Substitutions in a minibinder against a FixH family protein

Target, a FixH family protein from Pseudomonadota: MIAAALISFSSAACAADADRSQDYRFEVVDQPVAVSAHSEFDVKLTKTSTGQPVENAQITQSRLEMTMTRPPQYKSATPGPTSTEMGGEVKLVGTPSPGLYRLMGDVSMPGTWKLGIVATVPGEAQPVEGTATFKAGR

Starting minibinder, 93 residues: GVYSFEGEVGDDKLTAEVDLMPEDEDNKPEKNDDGTITVYYLIYSDKTGKLLPAKITAKIEKEIDDDITVKKDSVKLLLLEDNKTADATLKKN

Folding the sequences together gives this model.
């Protein structure tokens, strides 16, 4: 009595359409990034399995995001919330070398930023999504 | 040292507590070549109830062992979202 053939599943077929974003890594190189309304910075895109640069990706969305928090240890008479979010769109302004994508955006504050990217990658049927964190300062 | 920031843009009163010797490296004041410091901070807007990101510049009065004091009436404010400016004060607590 071997009903194990019942276990052959349509679920495996659904996974074939899966988002391939985990196969890619986005990394901001050459930190800290300058604080500027028109800050330029480079993102390296690599395939995680090989570490190889990914050329000819088309960035379709890119956004900066930062959450700032007031330190709780201050004896503050200042009312209001303890944090706020900032951010904005960035744009591609160059490709200085294979797998490097030069972006420009409003990096208005020092500290730790998140960069969210959506890109089409040659050979992938679905867009690749990723995030990178970076430090901004001098 | 911790300072009380007070400023005003139009009829909006702006306040914060600003630490010029923070433990967090990301909040350290930047020393400028002209004898000023720059610090980026969240400023409370009394009119809106929101935190406004701002650039604060002040003249250094003295510096002893990395403890910076500033001239309280030398403070300039730039609101980063709309580029409005104002004079402000920092008073040491």
């Amino acid at each position: 009595m071997i009903a194990a053939a019942l276990i052959s599943f349509s679920s495996a077929a659904c996974a074939a359409d899966a988002d391939r974003s985990q196969d890619y890594r986005f990394e901001v190189v050459d930190q800290p990034v300058a604080v500027s309304a028109h800050s330029e910075f480079d993102v390296k895109l690599t395939k995680t399995s090989t570490g190889q640069p990914v050329e000819n990706a088309q960035i379709t969305q890119s956004r900066l995001e930062m959450t700032m928090t007031r330190p709780p240890q201050y004896k503050s008479a200042t009312p209001g919330p303890t944090s706020t979010e900032m951010g904005g769109e960035v744009k591609l302004v160059g490709t200085p070398s294979p797998g490097l994508y030069r972006l420009m955006g409003d990096v208005s504050m020092p500290g730790t930023w998140k960069l969210g990217i959506v890109a089409t990658v040659p050979g992938e049927a679905q867009p690749v999504e990723g995030t990178a964190t970076f430090k901004a300062g001098r | 040292g911790v300072y009380s920031f007070e400023g005003e843009v139009g009829d909006d009163k702006l306040t914060a507590e600003v630490d010029l010797m923070p433990e967090d490296e990301d909040n350290k004041p930047e020393k400028n070549d002209d004898g000023t410091i720059t610090v980026y901070y969240l400023i409370y807007s009394d009119k809106t109830g929101k935190l406004l990101p701002a650039k604060i510049t002040a003249k250094i009065e003295k510096e002893i062992d990395d403890d910076i004091t500033v001239k309280k009436d030398s403070v300039k404010l730039l609101l980063l979202e709309d580029n409005k400016t104002a004079d402000a004060t920092l008073k040491k607590n």

The site on the target combined strand residues, including Met68, Thr84 and Met86, with loops carrying Arg70, Tyr74, Met109, Pro110 and Arg138. The starting binder met it mainly through strands, with Tyr40, Leu42, Leu51 and Pro53 supplying much of the packing. All structures here were computed, so every effect on binding is a prediction and not a measurement. Each variant was built on and compared with the baseline, the best design up to that point.

Changing binder alanine 16 to serine made no appreciable difference to predicted binding. Both side chains, on the second strand, only grazed target Thr78, and the added hydroxyl found no hydrogen-bond partner. Alanine stayed.

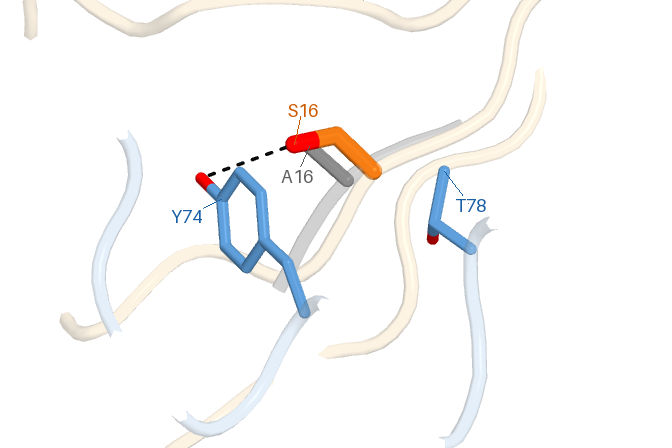
Alanine 16 to serine near target Tyr74 and Thr78, with the old side chain in gray, the new one in orange and target residues in blue. In every panel, a dashed line is a polar contact in that particular model; the text follows the consensus of the predictions, so the two can differ.

Leucine 42 to tyrosine, on the binder's fourth strand, gave a predicted loss and was dropped. Leucine had rested against target Met68 and Thr84, whereas tyrosine could not be placed reliably. A larger ring with a polar tip may have fitted this partly nonpolar surface less well.

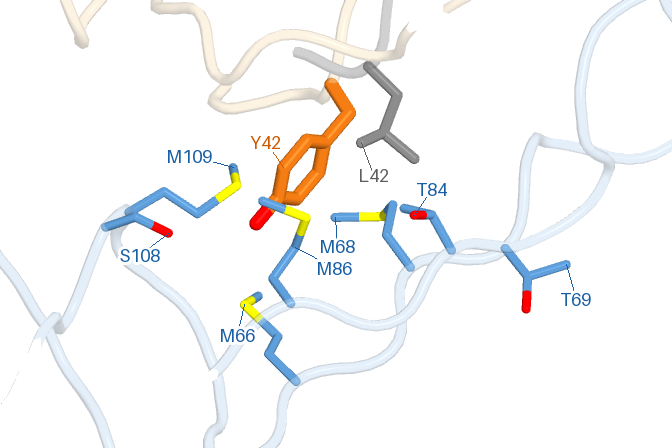
Leucine 42 to tyrosine, with target residues including Met68, Thr84 and Met86.

Glutamate 30 to aspartate left predicted binding about level, and the baseline stood. From the third strand, glutamate had lain against target Arg138 and formed a salt bridge with it. Aspartate offered the same charge with less reach, but the model was too uncertain to show whether the pairing survived.

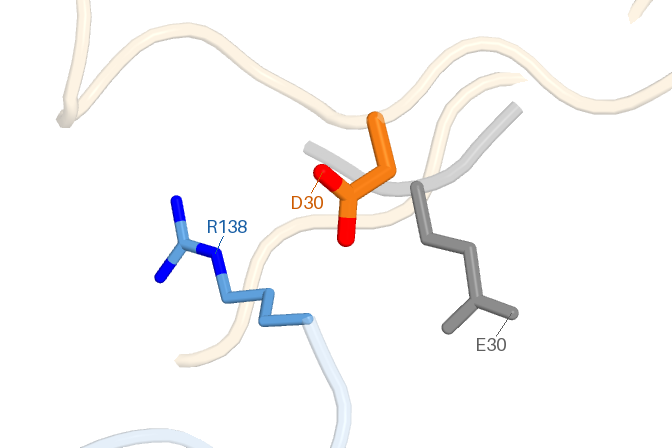
Glutamate 30 to aspartate beside target Arg138.

Combining aspartate 19 to tyrosine, glycine 49 to valine and proline 53 to glutamine made a poorer predicted binder. In the baseline, Asp19 hydrogen-bonded to target Tyr74, Gly49 brushed target Pro81, and Pro53 sat against target Met86 and Met109. The variant had no dependable arrangement and was set aside. A polar glutamine between two methionines could have been costly, but the three effects could not be separated.

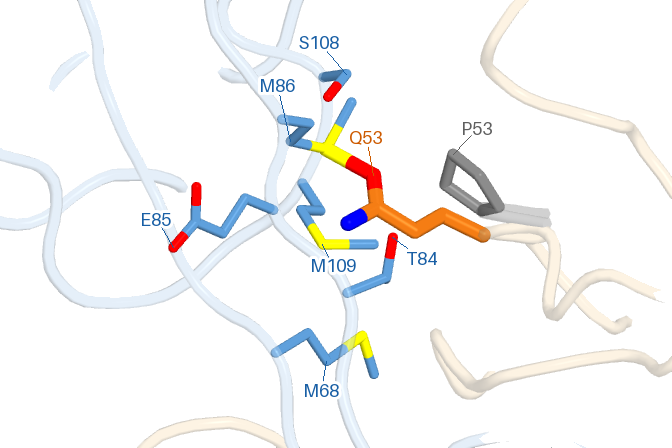
Proline 53 to glutamine, with target residues including Thr84, Met86 and Met109.

For glutamate 17 to threonine, tyrosine 41 to tryptophan and leucine 42 to tyrosine together, the predicted effect was negative, and none was kept. Binder Glu17 had touched target Ser76, and Tyr41 had hydrogen-bonded to target Tyr74; the new contacts were unresolved. Tyrosine at 42 had already been unfavorable alone, so it may have accounted for the loss.

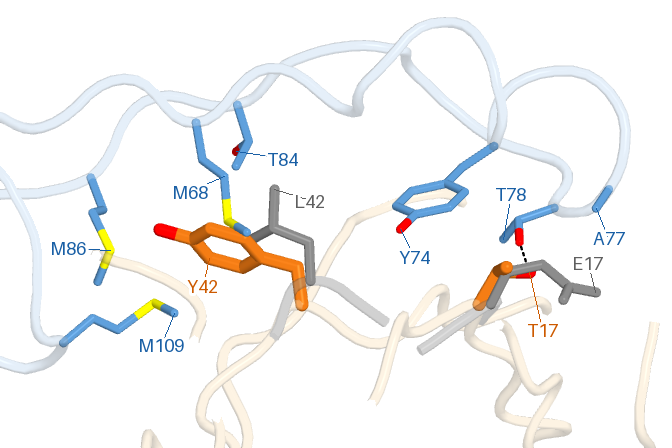
Leucine 42 to tyrosine and glutamate 17 to threonine, with target residues including Met68, Tyr74 and Thr84.

Leucine 42 to serine was expected to hurt binding, so leucine remained. The position of the serine was uncertain, but so small and polar a side chain would probably cover target Met68 and Thr84 poorly. Taken with the tyrosine result, this suggested a preference for a medium-sized nonpolar residue.

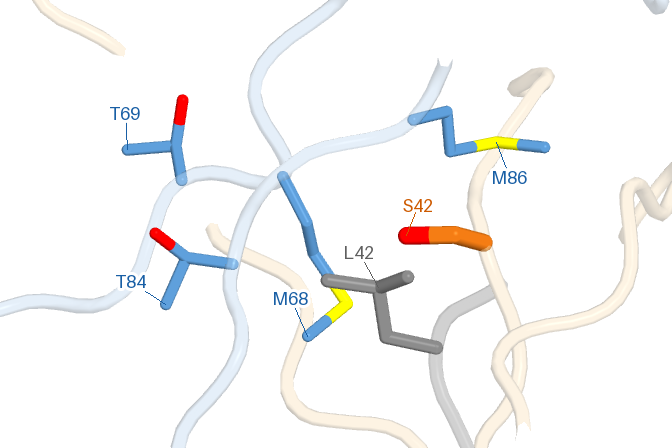
Leucine 42 to serine among target Met68, Thr69, Thr84 and Met86.

Glutamate 30 to tyrosine produced a predicted gain and became the baseline. The salt bridge to target Arg138 disappeared, but the tyrosine still lay against that arginine. An aromatic ring can offer arginine a broad face and a cation–π attraction, which may have been worth more here than the charge pair.

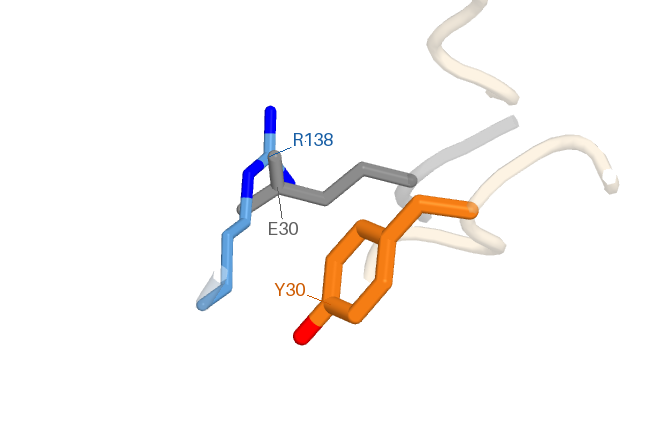
Glutamate 30 to tyrosine beside target Arg138.

Tyrosine 30 to glutamate, tyrosine 41 to leucine and leucine 78 to asparagine were together predicted to be neutral, and were not adopted. The restored glutamate touched target Arg138 without a salt bridge. Leu41 gave up the hydrogen bond and packing with target Tyr74 and only skimmed target Met109, while position 78 had no lasting contact in either form. These contacts did not explain why undoing the previous gain cost so little.

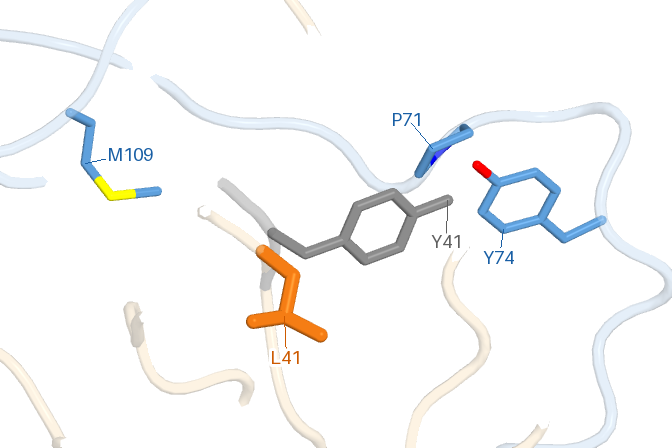
Tyrosine 41 to leucine with target Pro71, Tyr74 and Met109.

Alanine 54 to valine, on the fifth strand, was expected neither to help nor to hurt. Alanine had just reached target Met109, and valine made no consistent contact. Binder Tyr41 picked up target Pro71, while binder Leu42 and Leu80 lost target Thr84 and Met109, respectively. Alanine was retained.

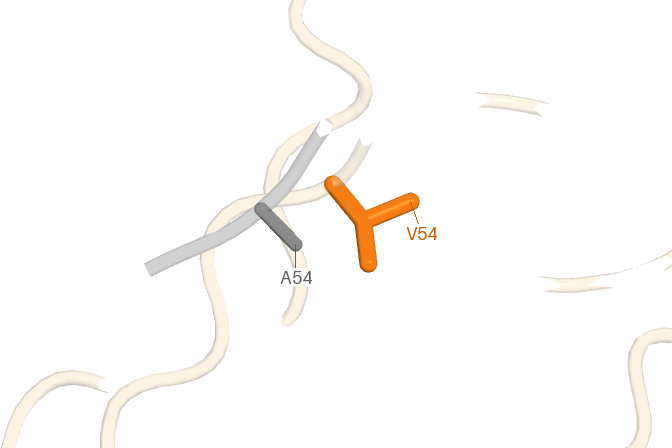
Alanine 54 to valine, with no target residue near enough to be drawn.

A variant carrying glutamate 17 to valine, tyrosine 40 to glutamate and tyrosine 41 to isoleucine showed a large predicted loss and was discarded. Binder Tyr40 had covered target Met109 and Pro110, and both Glu17 and Tyr41 had engaged target Tyr74. No trustworthy geometry emerged for the replacements. Putting a charge on the nonpolar methionine and proline patch was a plausible cause, though it was not tested alone.

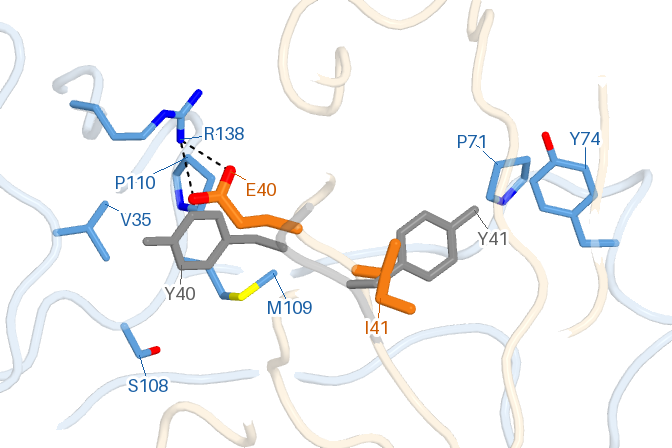
Tyrosine 40 to glutamate and tyrosine 41 to isoleucine, with target residues including Tyr74, Met109 and Pro110.

Asparagine 83 to lysine made a far better predicted binder and was carried forward. The asparagine, on the ninth strand, had no stable partner on the target. The longer, positively charged lysine reached target Asp106 and formed a salt bridge, the likeliest source of the gain. The wider interface also shifted: binder Asn27, Tyr30 and Leu80 gained contacts with target Pro71, Pro110 and Ser108, respectively. Binder Asp26 lost its salt bridge to target Lys135, and binder Tyr44 and Leu51 parted from target Gly80 and Ser83.

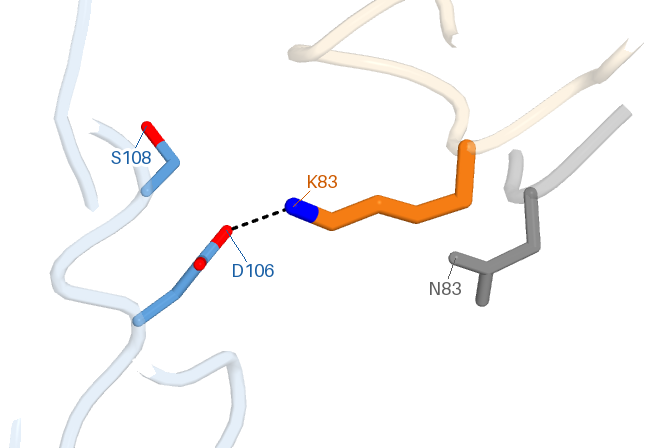
Asparagine 83 to lysine with target Asp106 and Ser108.

Tyrosine 41 to isoleucine, isoleucine 43 to valine and leucine 78 to glutamate had a positive predicted effect, and all three entered the baseline. Position 41 made only glancing contact with target Met68 before and after, and the other two had no regular target partner. The contacts therefore offered no explanation, and no single substitution could take the credit. Isoleucine 41 had also been part of the earlier large loss, but was evidently tolerated in this setting.

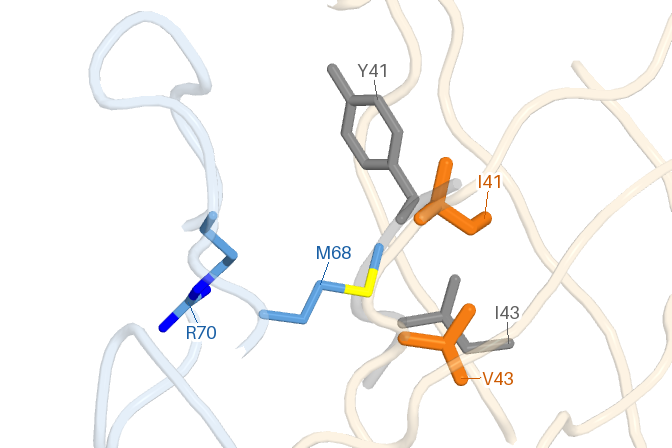
Tyrosine 41 to isoleucine and isoleucine 43 to valine near target Met68 and Arg70.

Glutamate 81 to asparagine, in a binder loop, brought no clear predicted change and was not kept. Glutamate had leaned on target Met86, whereas the shorter asparagine only brushed target Glu85, Met86 and Gly87. Elsewhere, binder Thr38 gained a hydrogen bond to target Arg138, and binder Glu17 lost its packing against target Tyr74.

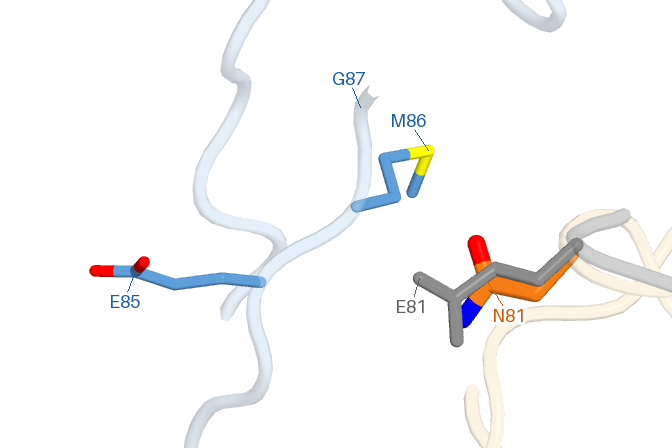
Glutamate 81 to asparagine beside target Glu85, Met86 and Gly87.

Tyrosine 44 to aspartate was expected to help binding and joined the baseline. By this stage the tyrosine, on the fourth strand, no longer held any persistent target contact. Aspartate formed a salt bridge with target Arg70 and a hydrogen bond to target Ser76, although binder Glu17 stopped packing against target Tyr74. A short carboxylate probably suited this charged, polar spot better than an unengaged ring.

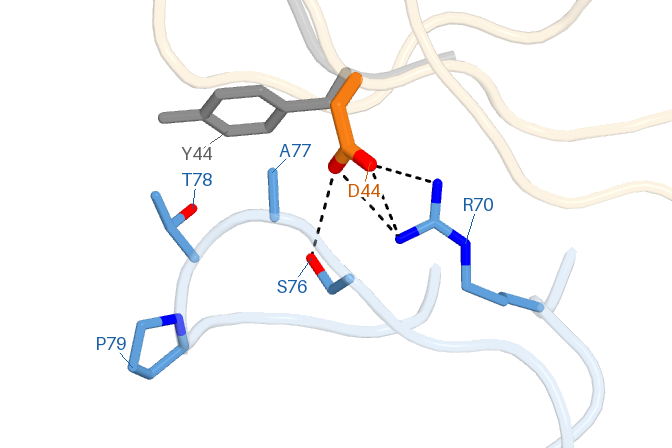
Tyrosine 44 to aspartate, with target residues including Arg70, Ser76 and Thr78.

Glutamate 81 to asparagine, applied to the updated baseline, again left predicted binding essentially unchanged. Contact with target Met86 loosened as before to a light touch along target residues 85 to 87, suggesting that it contributed little. Glutamate stayed.

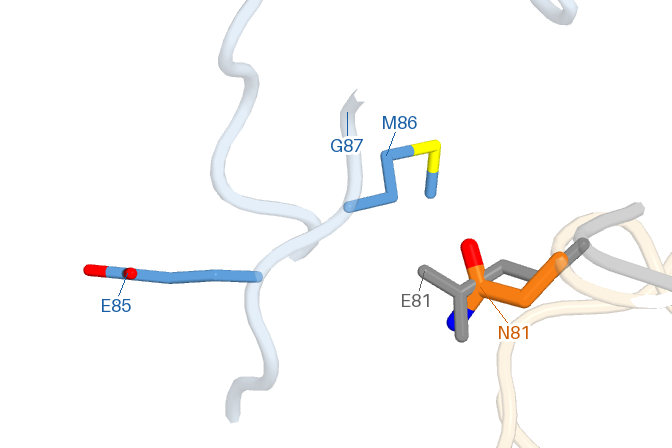
Glutamate 81 to asparagine with target Glu85, Met86 and Gly87.

With glutamate 17 to serine, the predicted effect was negligible and the baseline was retained. From the second strand, glutamate had lain along target Lys75 and hydrogen-bonded to its backbone, while serine only just reached target Tyr74. That hold on the target loop appeared to be dispensable.

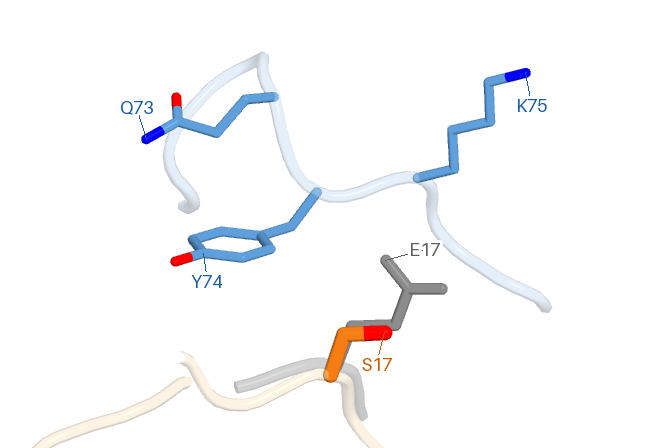
Glutamate 17 to serine near target Gln73, Tyr74 and Lys75.

The best design overall was a far better predicted binder than the start, and its interface was modeled with confidence. It carried glutamate 30 to tyrosine, tyrosine 41 to isoleucine, isoleucine 43 to valine, tyrosine 44 to aspartate, leucine 78 to glutamate and asparagine 83 to lysine.

Final sequence: GVYSFEGEVGDDKLTAEVDLMPEDEDNKPYKNDDGTITVYILVDSDKTGKLLPAKITAKIEKEIDDDITVKKDSVKLELLEDKKTADATLKKN

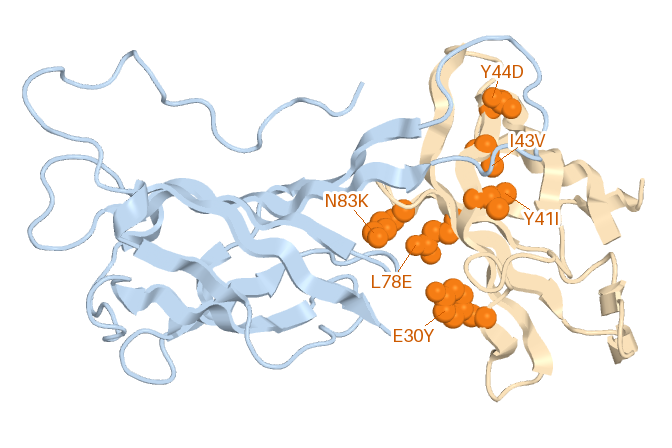
The whole final complex, with the target in pale blue, the binder in pale orange and side chains that differ from the start as orange spheres.

The predictions favored a binder that covered the target's methionine-rich surface with largely nonpolar side chains. Binder Leu42 lay against target Met68, Tyr40 against target Met109 and Pro110, Pro53 against target Thr84 and Met86, and Leu80 against target Met86 and Met109. Of these, only position 42 was varied alone, and leucine was preferred to both tyrosine and serine.

Around that center, the predictions favored a partner for each of three charged target residues: lysine at binder position 83 for Asp106, which gave the largest predicted gain, aspartate at 44 for Arg70, and tyrosine at 30 for Arg138. Binder positions 16, 17, 54 and 81 were indifferent to the single substitutions tried. The predictions argued against bulky or small polar residues at 42 and, less certainly because other substitutions accompanied them, against an acid at 40 or a polar residue at 53.